# Changes to a minibinder for a hydrogenase maturation protease

The target was a hydrogenase maturation protease from Methanomicrobiales.

Target sequence: MADKKTRIIACGNPLMGNDGVGPAVLDCLLADHPDLDAVEGGLGGLGLLPLIEDYDRVIIIDAMTGYGRKGDVRIFREPPDSRFFPMSLHDIGVVEALAVAKEIGYTTEVIIIAVEGGVIDTFGDTLDPEVRAVVPRVCRMVLEEWEKG

Starting binder: SRRKMRRTLRKIVDFLIEQIEKLLDSGPSLDDPDDSYTFNFLVRASKEFREMKAAFVAAAGNLTGEEKAEDAELAAAAQRHLALLKRLLAVRNQ

Folding the sequences together gives this model.
């Protein structure tokens, strides 16, 4: 049997403070592993669906709020219920987009590696120290998950 | 590819049509938290769909007759969605 076709998707806006953690992890990954199938996912709305469709498995890196202290890292092997998570009132987030993907028949296995960013309300291209400090660890976690596929 | 994006947009709009019809048929009340959540989700998802479709239309180059016909099928579904979205938004004013 062929190996699972796996993609890494880094979501977030690099110009919105800690929402840039996904892009920062992507840069970390590609610096040492330039041939990985790792792409930007943008803001994680319905635009994720064409990025996921043809893959057996995806590893999504995202900034989330409301899970704990800034810089905490969590792995979700099943998407959490979007109704119980803090989210933007104006945009479809990663978790909501994944719920749509399931409803329209995608069977892709999804792993979310989430970094707590705290309140993300500041325009800027820098990460808070607590978030920046976990980028190398998140990068290693992504590679470990990728290798399991 | 343009064909892959069209297919994805069609799946999204068909899902939205189905879910909006289901909510409208249920006689929703925005005082009910479950109805309010579903309403807000469908409005936000509809907005994203329409933005994605606008970008898809804007990215069109020279289309074959077959491609024009396939784009027209998506456009027809998007028109049905728009009509349903207007009915959905009218619930807010009740």
């Amino acid at each position: 049997m062929a190996d699972k076709k796996t993609r890494i998707i880094a979501c977030g806006n690099p110009l919105m403070g800690n929402d840039g953690v996904g892009p920062a992890v992507l840069d970390c990954l590609l610096a040492d592993h330039p041939d990985l199938d790792a792409v930007e996912g943008g803001l994680g709305g319905l635009g994720l669906l064409p990025l996921i469709e043809d893959y057996d498995r995806v590893i999504i890196i995202d900034a989330m709020t409301g899970y704990g202290r800034k810089g905490d890292v969590r792995i979700f092997r099943e998407p959490p219920d979007s109704r119980f998570f803090p989210m933007s009132l104006h945009d479809i987030g990663v978790v909501e987009a994944l719920a749509v993907a399931k409803e329209i028949g995608y069977t892709t296995e999804v792993i979310i590696i989430a970094v707590e960013g705290g309140v993300i309300d500041t325009f800027g291209d820098t990460l808070d120290p607590e978030v920046r400090a976990v980028v190398p660890r998140v990068c290693r976690m992504v590679l470990e998950e990728w290798e399991k596929g | 590819s343009r064909r892959k994006m069209r297919r994805t947009l069609r799946k999204i709009v068909d899902f939205l049509i189905e879910q909006i019809e289901k909510l409208l048929d249920s006689g929703p009340s925005l005082d009910d938290p479950d109805d309010s959540y579903t309403f807000n989700f469908l409005v936000r998802a509809s907005k994203e769909f329409r933005e994605m479709k606008a970008a898809f239309v804007a990215a069109a180059g020279n289309l074959t007759g077959e491609e024009k016909a396939e784009d027209a099928e998506l456009a027809a579904a998007a028109q049905r969605h728009l009509a349903l979205l207007k009915r959905l938004l009218a619930v807010r004013n009740q």

All structures and binding changes described here came from a model's predictions for each variant, and none was measured.

## Lys11Glu + Phe15Trp

With Lys11Glu + Phe15Trp, predicted affinity stayed about level with the starting binder, which remained the reference, the best design so far. In the binder's first helix, Trp15 kept the phenylalanine's packing against the target's Val100, Glu103 and Ile104 and added a hydrogen bond to Glu103. Glu11 still touched the target's Ile104 and hydrogen-bonded to Tyr106, but brought its negative charge near Glu53. Gains and costs may have cancelled.

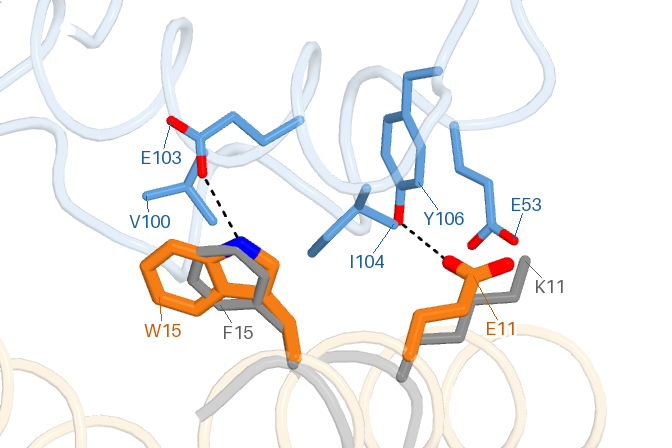
Phe15Trp and Lys11Glu beside the target's Glu53, Val100, Glu103, Ile104 and Tyr106, with old side chains gray, new ones orange and target residues blue. Here and below, any dashes link polar atoms that lie close in one sampled model; a bond that most other predictions lack is treated as absent in the text.

## Lys4Ala + Ile12Phe

In the Lys4Ala + Ile12Phe design, predicted recognition of the target was far poorer than in the reference. Lys4 had formed a salt bridge with the target's Asp54, and Ile12 had packed against its Leu49. The model could not place this binder reliably, so new contacts were unknown. The missing charge, crowding by the ring, or both could have been responsible.

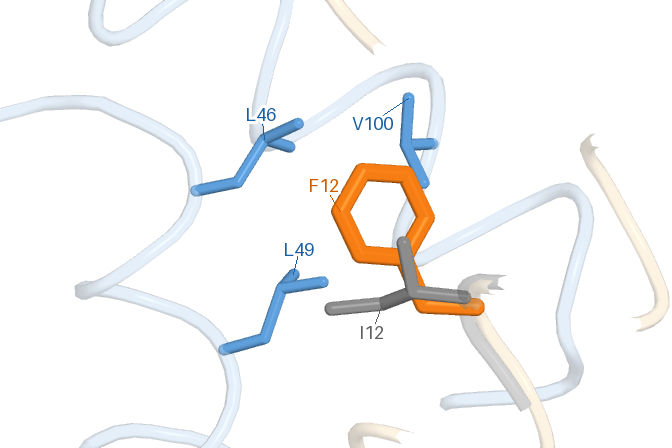
Ile12Phe with the target's Leu46, Leu49 and Val100.

## Arg7Ala + Phe41Tyr

Arg7Ala + Phe41Tyr was predicted to be detrimental to binding. Arg7 had paired with the target's Glu53, while Phe41, in the binder's second helix, had rested on the target's Ile92, Glu96 and Val100. No dependable arrangement emerged for the new complex. Alanine cannot make a salt bridge, and tyrosine's hydroxyl may have been awkward on a largely nonpolar patch.

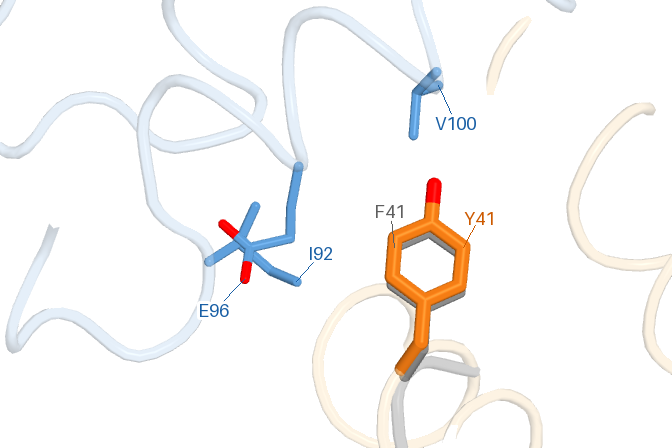
Phe41Tyr with the target's Ile92, Glu96 and Val100.

## Tyr37Phe + Glu48Asp

For Tyr37Phe + Glu48Asp, computed affinity was similar to that of the reference, which was kept. In the second helix, Phe37 still lay against the target's Arg83 but lost the hydrogen bond to Ser82. The shorter Asp48 gave up contact with the target's Ile92 and no longer sat near the like-charged Asp91, yet retained its packing on Leu46 and its hydrogen bond to that residue's backbone. The lost bonds appeared dispensable here.

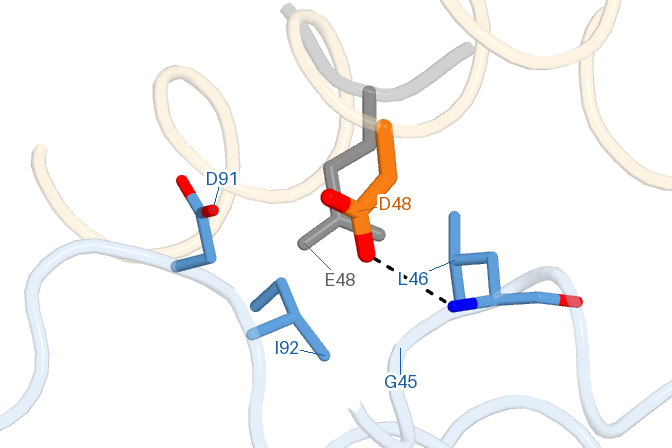
Glu48Asp with the target's Gly45, Leu46, Asp91 and Ile92.

## Arg44Leu + Phe49Val

Following Arg44Leu + Phe49Val, the binder was expected to hold the target more tightly, and it became the reference. Arg44 had touched the target's His90 and Ile92 and formed a salt bridge with Glu96. Leu44 gave up the bridge but packed along the target's loop at Met87, Leu89, His90 and Ile92. Binder position 49 only grazed the target's Leu46 before and after. Nonpolar packing on the loop was a plausible explanation, although the changes were not tested separately.

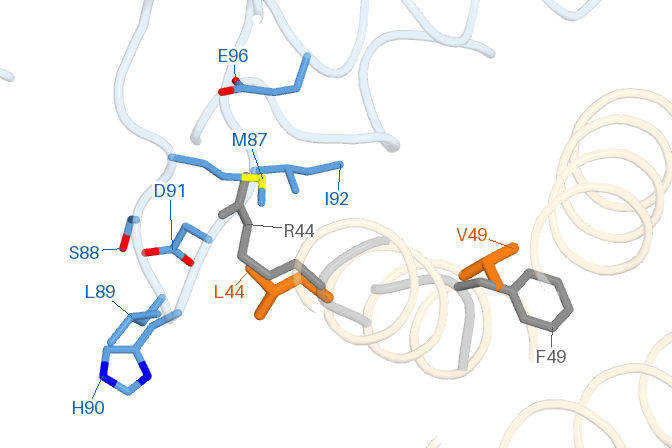
Arg44Leu and Phe49Val with the target's Met87 to Ile92 loop and Glu96.

## Asn40Met + Ala45Phe

With Asn40Met + Ala45Phe, predicted affinity fell sharply. Asn40 had brushed the target's Met87 and Leu89, whereas Met40 made no consistent contact. Phe45 extended the alanine's contact with the target's Ile92 to Leu46, Glu96 and Val100. Meanwhile, the binder's Tyr37 and Leu44 lost the target's Met87, and Leu44 also lost Leu89. The large ring may have gained its contacts by displacing its neighbours.

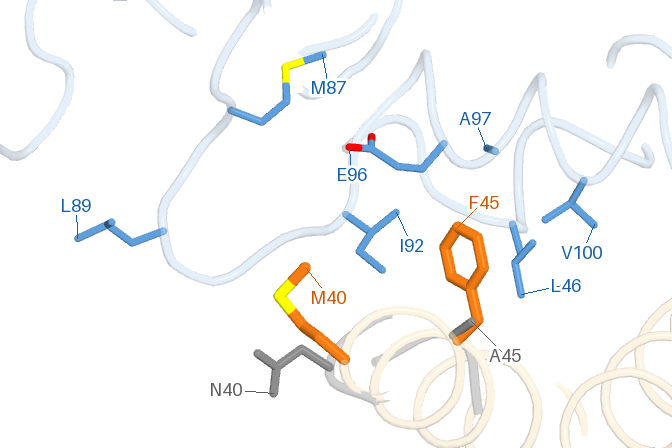
Ala45Phe and Asn40Met with the target's Leu46, Met87, Leu89, Ile92, Glu96 and Val100.

## Glu48Ala + Met52Tyr

In the Glu48Ala + Met52Tyr design, modelled recognition was much poorer than in the reference. Glu48 had packed on the target's Gly45, Leu46 and Ile92 and bonded to the Leu46 backbone, and Met52 had covered Leu46 and Gly47. The new binder's position was too uncertain to read contacts from. Alanine's side chain cannot hydrogen-bond, and a rigid tyrosine may have fitted less well than a flexible methionine.

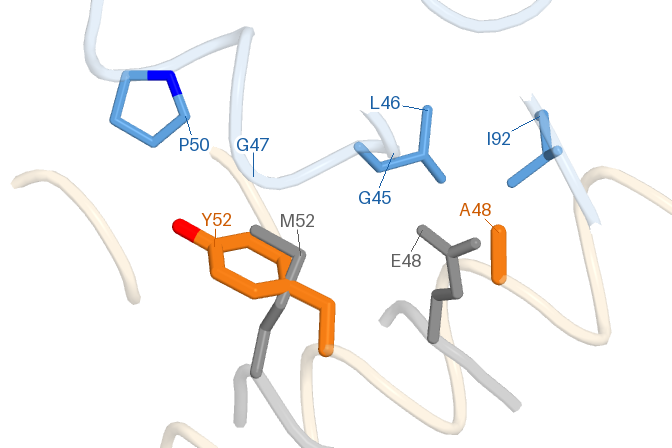
Glu48Ala and Met52Tyr with the target's Gly45, Leu46, Gly47, Pro50 and Ile92.

## Arg7Gln + Leu44Ala

Arg7Gln + Leu44Ala was predicted to be roughly neutral for binding, and the reference stood. Gln7 lost the salt bridge to the target's Glu53, and Ala44 touched only Ile92 of the target's loop. Elsewhere, the binder's Asp34 gained a salt bridge with the target's Arg83, which may have compensated. Evidently neither Arg7 nor a large residue at 44 was indispensable to the prediction.

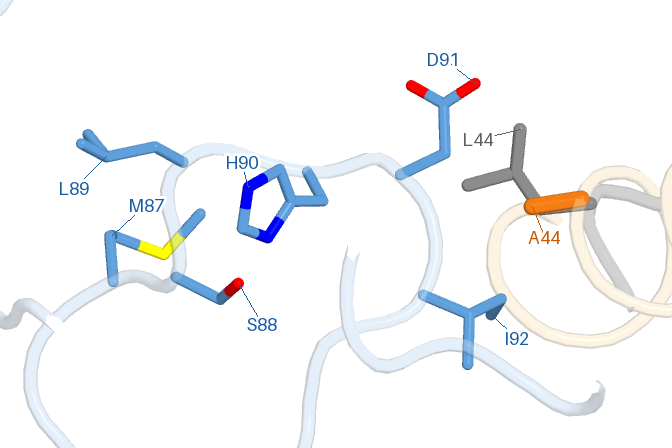
Leu44Ala with the target's loop from Met87 to Ile92.

## Phe41Gly + Glu48Lys

For Phe41Gly + Glu48Lys, computed affinity was far below the reference. Phe41 had packed against the target's Met87, Ile92 and Val100, and Glu48 had bonded to its Leu46 backbone. The model found no convincing placement. Glycine removes the ring and tends to destabilize helices, while lysine cannot accept a hydrogen bond, so either change could have done the damage.

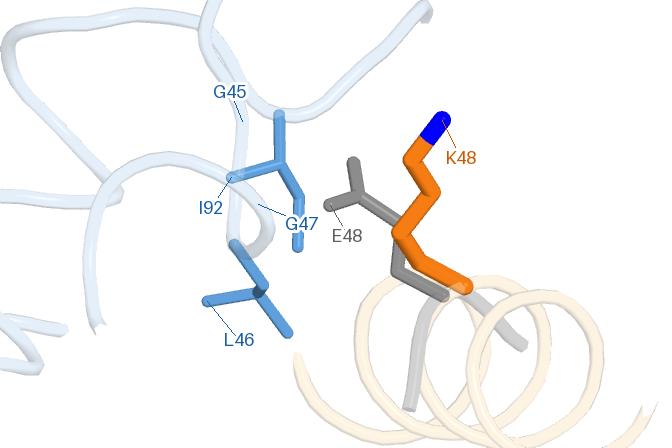
Glu48Lys with the target's Gly45, Leu46, Gly47 and Ile92.

## Ile12Glu + Glu48Gln

Following Ile12Glu + Glu48Gln, the binder was expected to bind much less tightly. Ile12 had sat against the target's Leu46 and Leu49, with Glu48 also on Leu46, but the new complex could not be modelled with confidence. Placing a charge against leucines is generally costly, which made Glu12 the likelier cause without clearing Gln48.

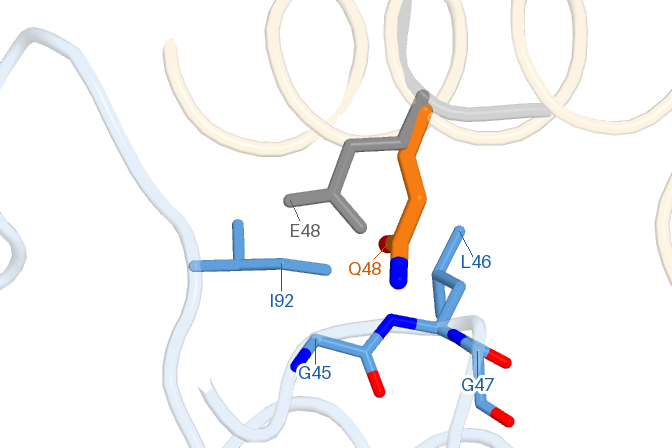
Glu48Gln, with the variant laid onto the earlier design's pose, beside the target's Gly45, Leu46, Gly47 and Ile92.

## Thr8Ile + Ser36Ala

With Thr8Ile + Ser36Ala, predicted affinity rose, and both changes entered the reference. In the first helix, Thr8 had packed on the target's Leu49 and Pro50 and hydrogen-bonded to Glu53. Ile8 packed on Pro50 and Glu53 without that bond. Binder position 36 had no lasting contact in either form, while the binder's Tyr37 gained a hydrogen bond to the target's Glu96. Greasier packing at 8 or alanine's preference for helices may have helped.

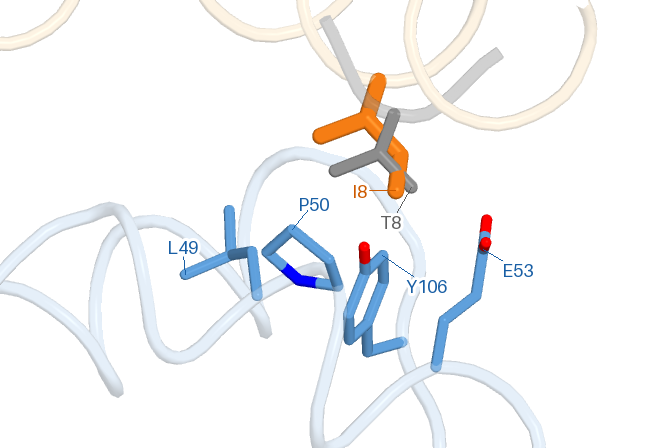
Thr8Ile with the target's Leu49, Pro50, Glu53 and Tyr106.

## Lys4Ile + Tyr37His

In the Lys4Ile + Tyr37His design, predicted recognition was poorer than in the reference. Ile4 still touched the target's Glu53 but lost lysine's salt bridge with Asp54 and hydrogen bond to the Pro50 backbone. His37 lay on the target's Arg83 and Met87, without tyrosine's bond to Glu96. Since Phe37 had been tolerated without a hydroxyl, the missing lysine or the smaller, more polar ring seemed the likelier cost.

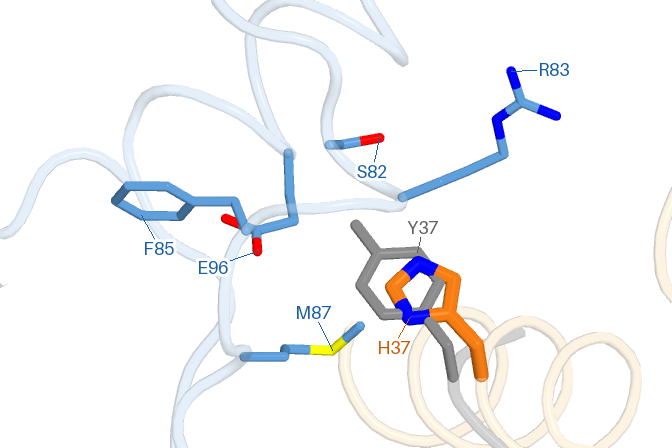
Tyr37His with the target's Ser82, Arg83, Phe85, Met87 and Glu96.

## Ile8Arg + Leu44Thr

Ile8Arg + Leu44Thr was predicted to harm binding. Arg8 formed a salt bridge with the target's Glu53, but the binder's Arg7 lost its own, and the binder's Lys4 and Met5 lost contacts with the target's Pro50. Thr44 touched the target's Asp91 and Ile92, where leucine had reached Met87, His90 and Asp91. Because Ala44 had been tolerated, smaller size alone was an unlikely explanation, and Arg8 may have unsettled the first helix.

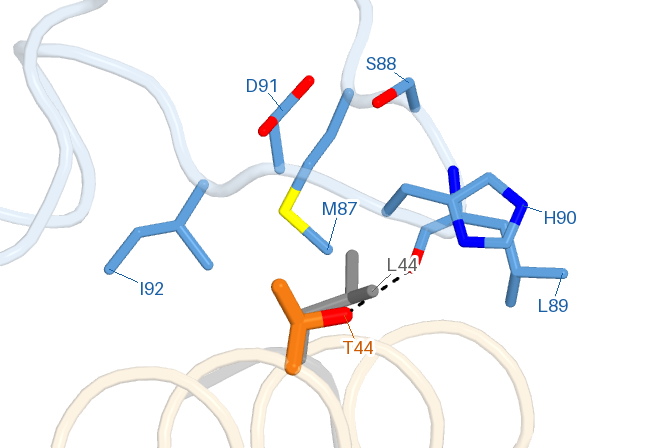
Leu44Thr with the target's loop from Met87 to Ile92.

## Tyr37Arg + Ala45Ser

For Tyr37Arg + Ala45Ser, computed affinity was lower than the reference. Arg37 lost the target's Met87 and Glu96 and lay against Arg83, another positive side chain. Ser45, like alanine, only skimmed the target's Leu46 and Ile92, and the binder's Phe41 and Glu48 lost contacts with Ile92. Position 37 seemed to prefer an uncharged aromatic ring, though serine may have contributed.

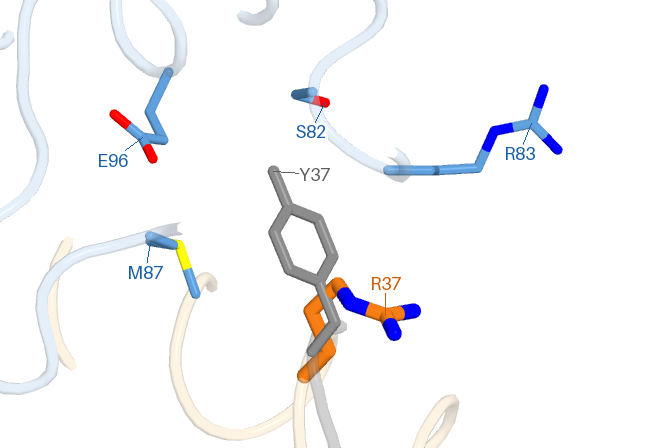
Tyr37Arg with the target's Ser82, Arg83, Met87 and Glu96.

## Phe41Tyr + Glu48Asn

Following Phe41Tyr + Glu48Asn, the binder was expected to bind less tightly. Tyr41 kept the target's Glu96 and Val100 but lost Met87 and Ile92. Asn48 retained the packing and backbone bond at the target's Leu46, while shedding both the bond to Ile92 and the like charge near Asp91. Tyr41 had now appeared in two weaker designs, which cast suspicion on its hydroxyl.

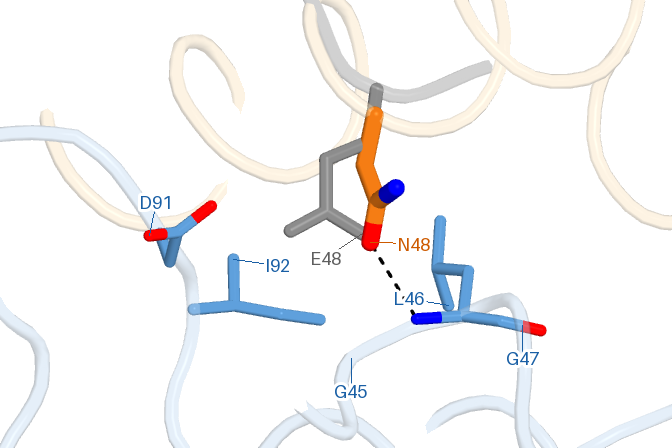
Glu48Asn with the target's Gly45, Leu46, Gly47, Asp91 and Ile92.

## Ile12Leu + Glu48Thr

With Ile12Leu + Glu48Thr, predicted affinity decreased. Leu12 kept the target's Leu49 and also reached Leu46. Thr48 still packed on the target's Leu46 but bonded to neither its backbone nor that of Ile92. Threonine may have been too short to make the Leu46 bond, although a cost from leucine's different shape could not be excluded.

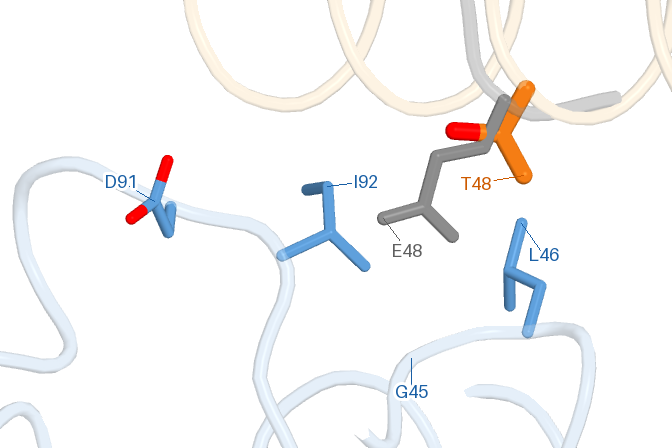
Glu48Thr with the target's Gly45, Leu46, Asp91 and Ile92.

## Leu23Tyr + Glu48Asn

In the Leu23Tyr + Glu48Asn design, predicted recognition improved over the reference, and both changes were kept. Position 23, in the first helix, made no regular target contact before or after. Asn48 again held the target's Leu46 backbone without placing a negative charge near Asp91. The binder's Asp34 paired with the target's Arg83, and the binder's Tyr37 switched its hydrogen bond from the target's Glu96 to Ser82. Removing the repulsion may have helped, but Asn48 had also appeared in a weaker design, and the contacts did not explain any role for Tyr23.

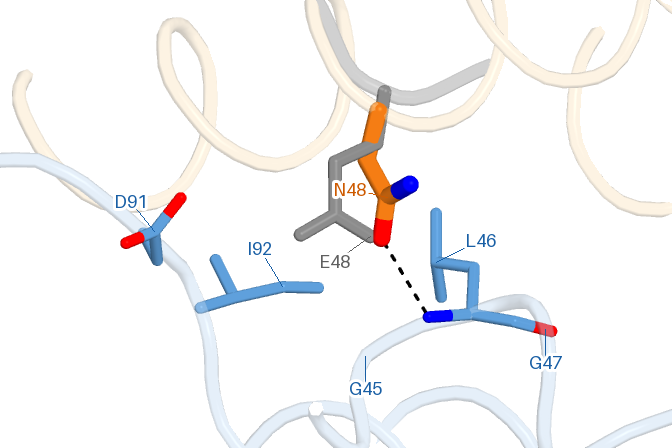
Glu48Asn with the target's Gly45, Leu46, Gly47, Asp91 and Ile92.

## What the target wants from a binder

This last design was the best overall, with a confidently modelled interface and far better predicted binding than the start. It carried Thr8Ile + Leu23Tyr + Ser36Ala + Arg44Leu + Glu48Asn + Phe49Val.

Final binder: SRRKMRRILRKIVDFLIEQIEKYLDSGPSLDDPDDAYTFNFLVLASKNVREMKAAFVAAAGNLTGEEKAEDAELAAAAQRHLALLKRLLAVRNQ

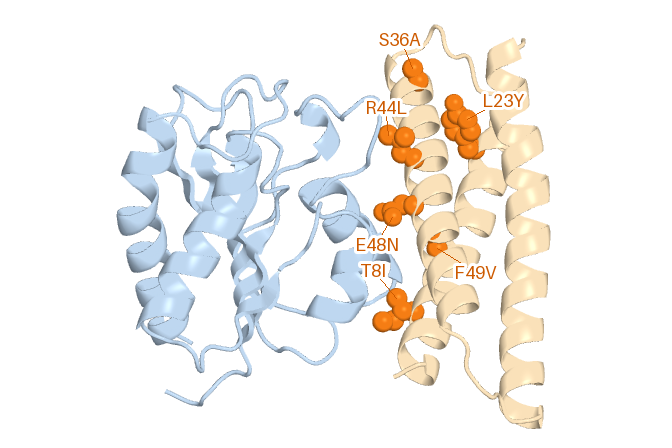
The whole final complex, with the target pale blue, the binder pale orange and side chains that differ from the start as orange spheres.

Because changes came in pairs, preferences at single positions remained inferences. In the first helix, the predictions favored nonpolar Met5, Ile8 and Ile12 over the target's Leu46, Leu49 and Pro50, and an aromatic residue at 15 against its Val100, Glu103 and Ile104. They also favored Lys4 facing the target's Asp54, whereas the binder's Arg7 was replaceable.

In the second helix, they favored tyrosine or phenylalanine at 37 near the target's Arg83, and Phe41 against its Met87, Glu96 and Val100. Leucine suited position 44 on the target's loop, with alanine tolerated, and position 45 did best as alanine. Position 48 appeared to need a hydrogen bond to the target's Leu46 backbone, which asparagine, aspartate and glutamate all supplied, with the binder's Met52 packing alongside.

The predictions argued against designs with added bulk at binder positions 12, 45 or 52, a charge at 8 or 12, histidine or arginine at 37, or the loss of Lys4, Phe41 or the backbone bond from position 48.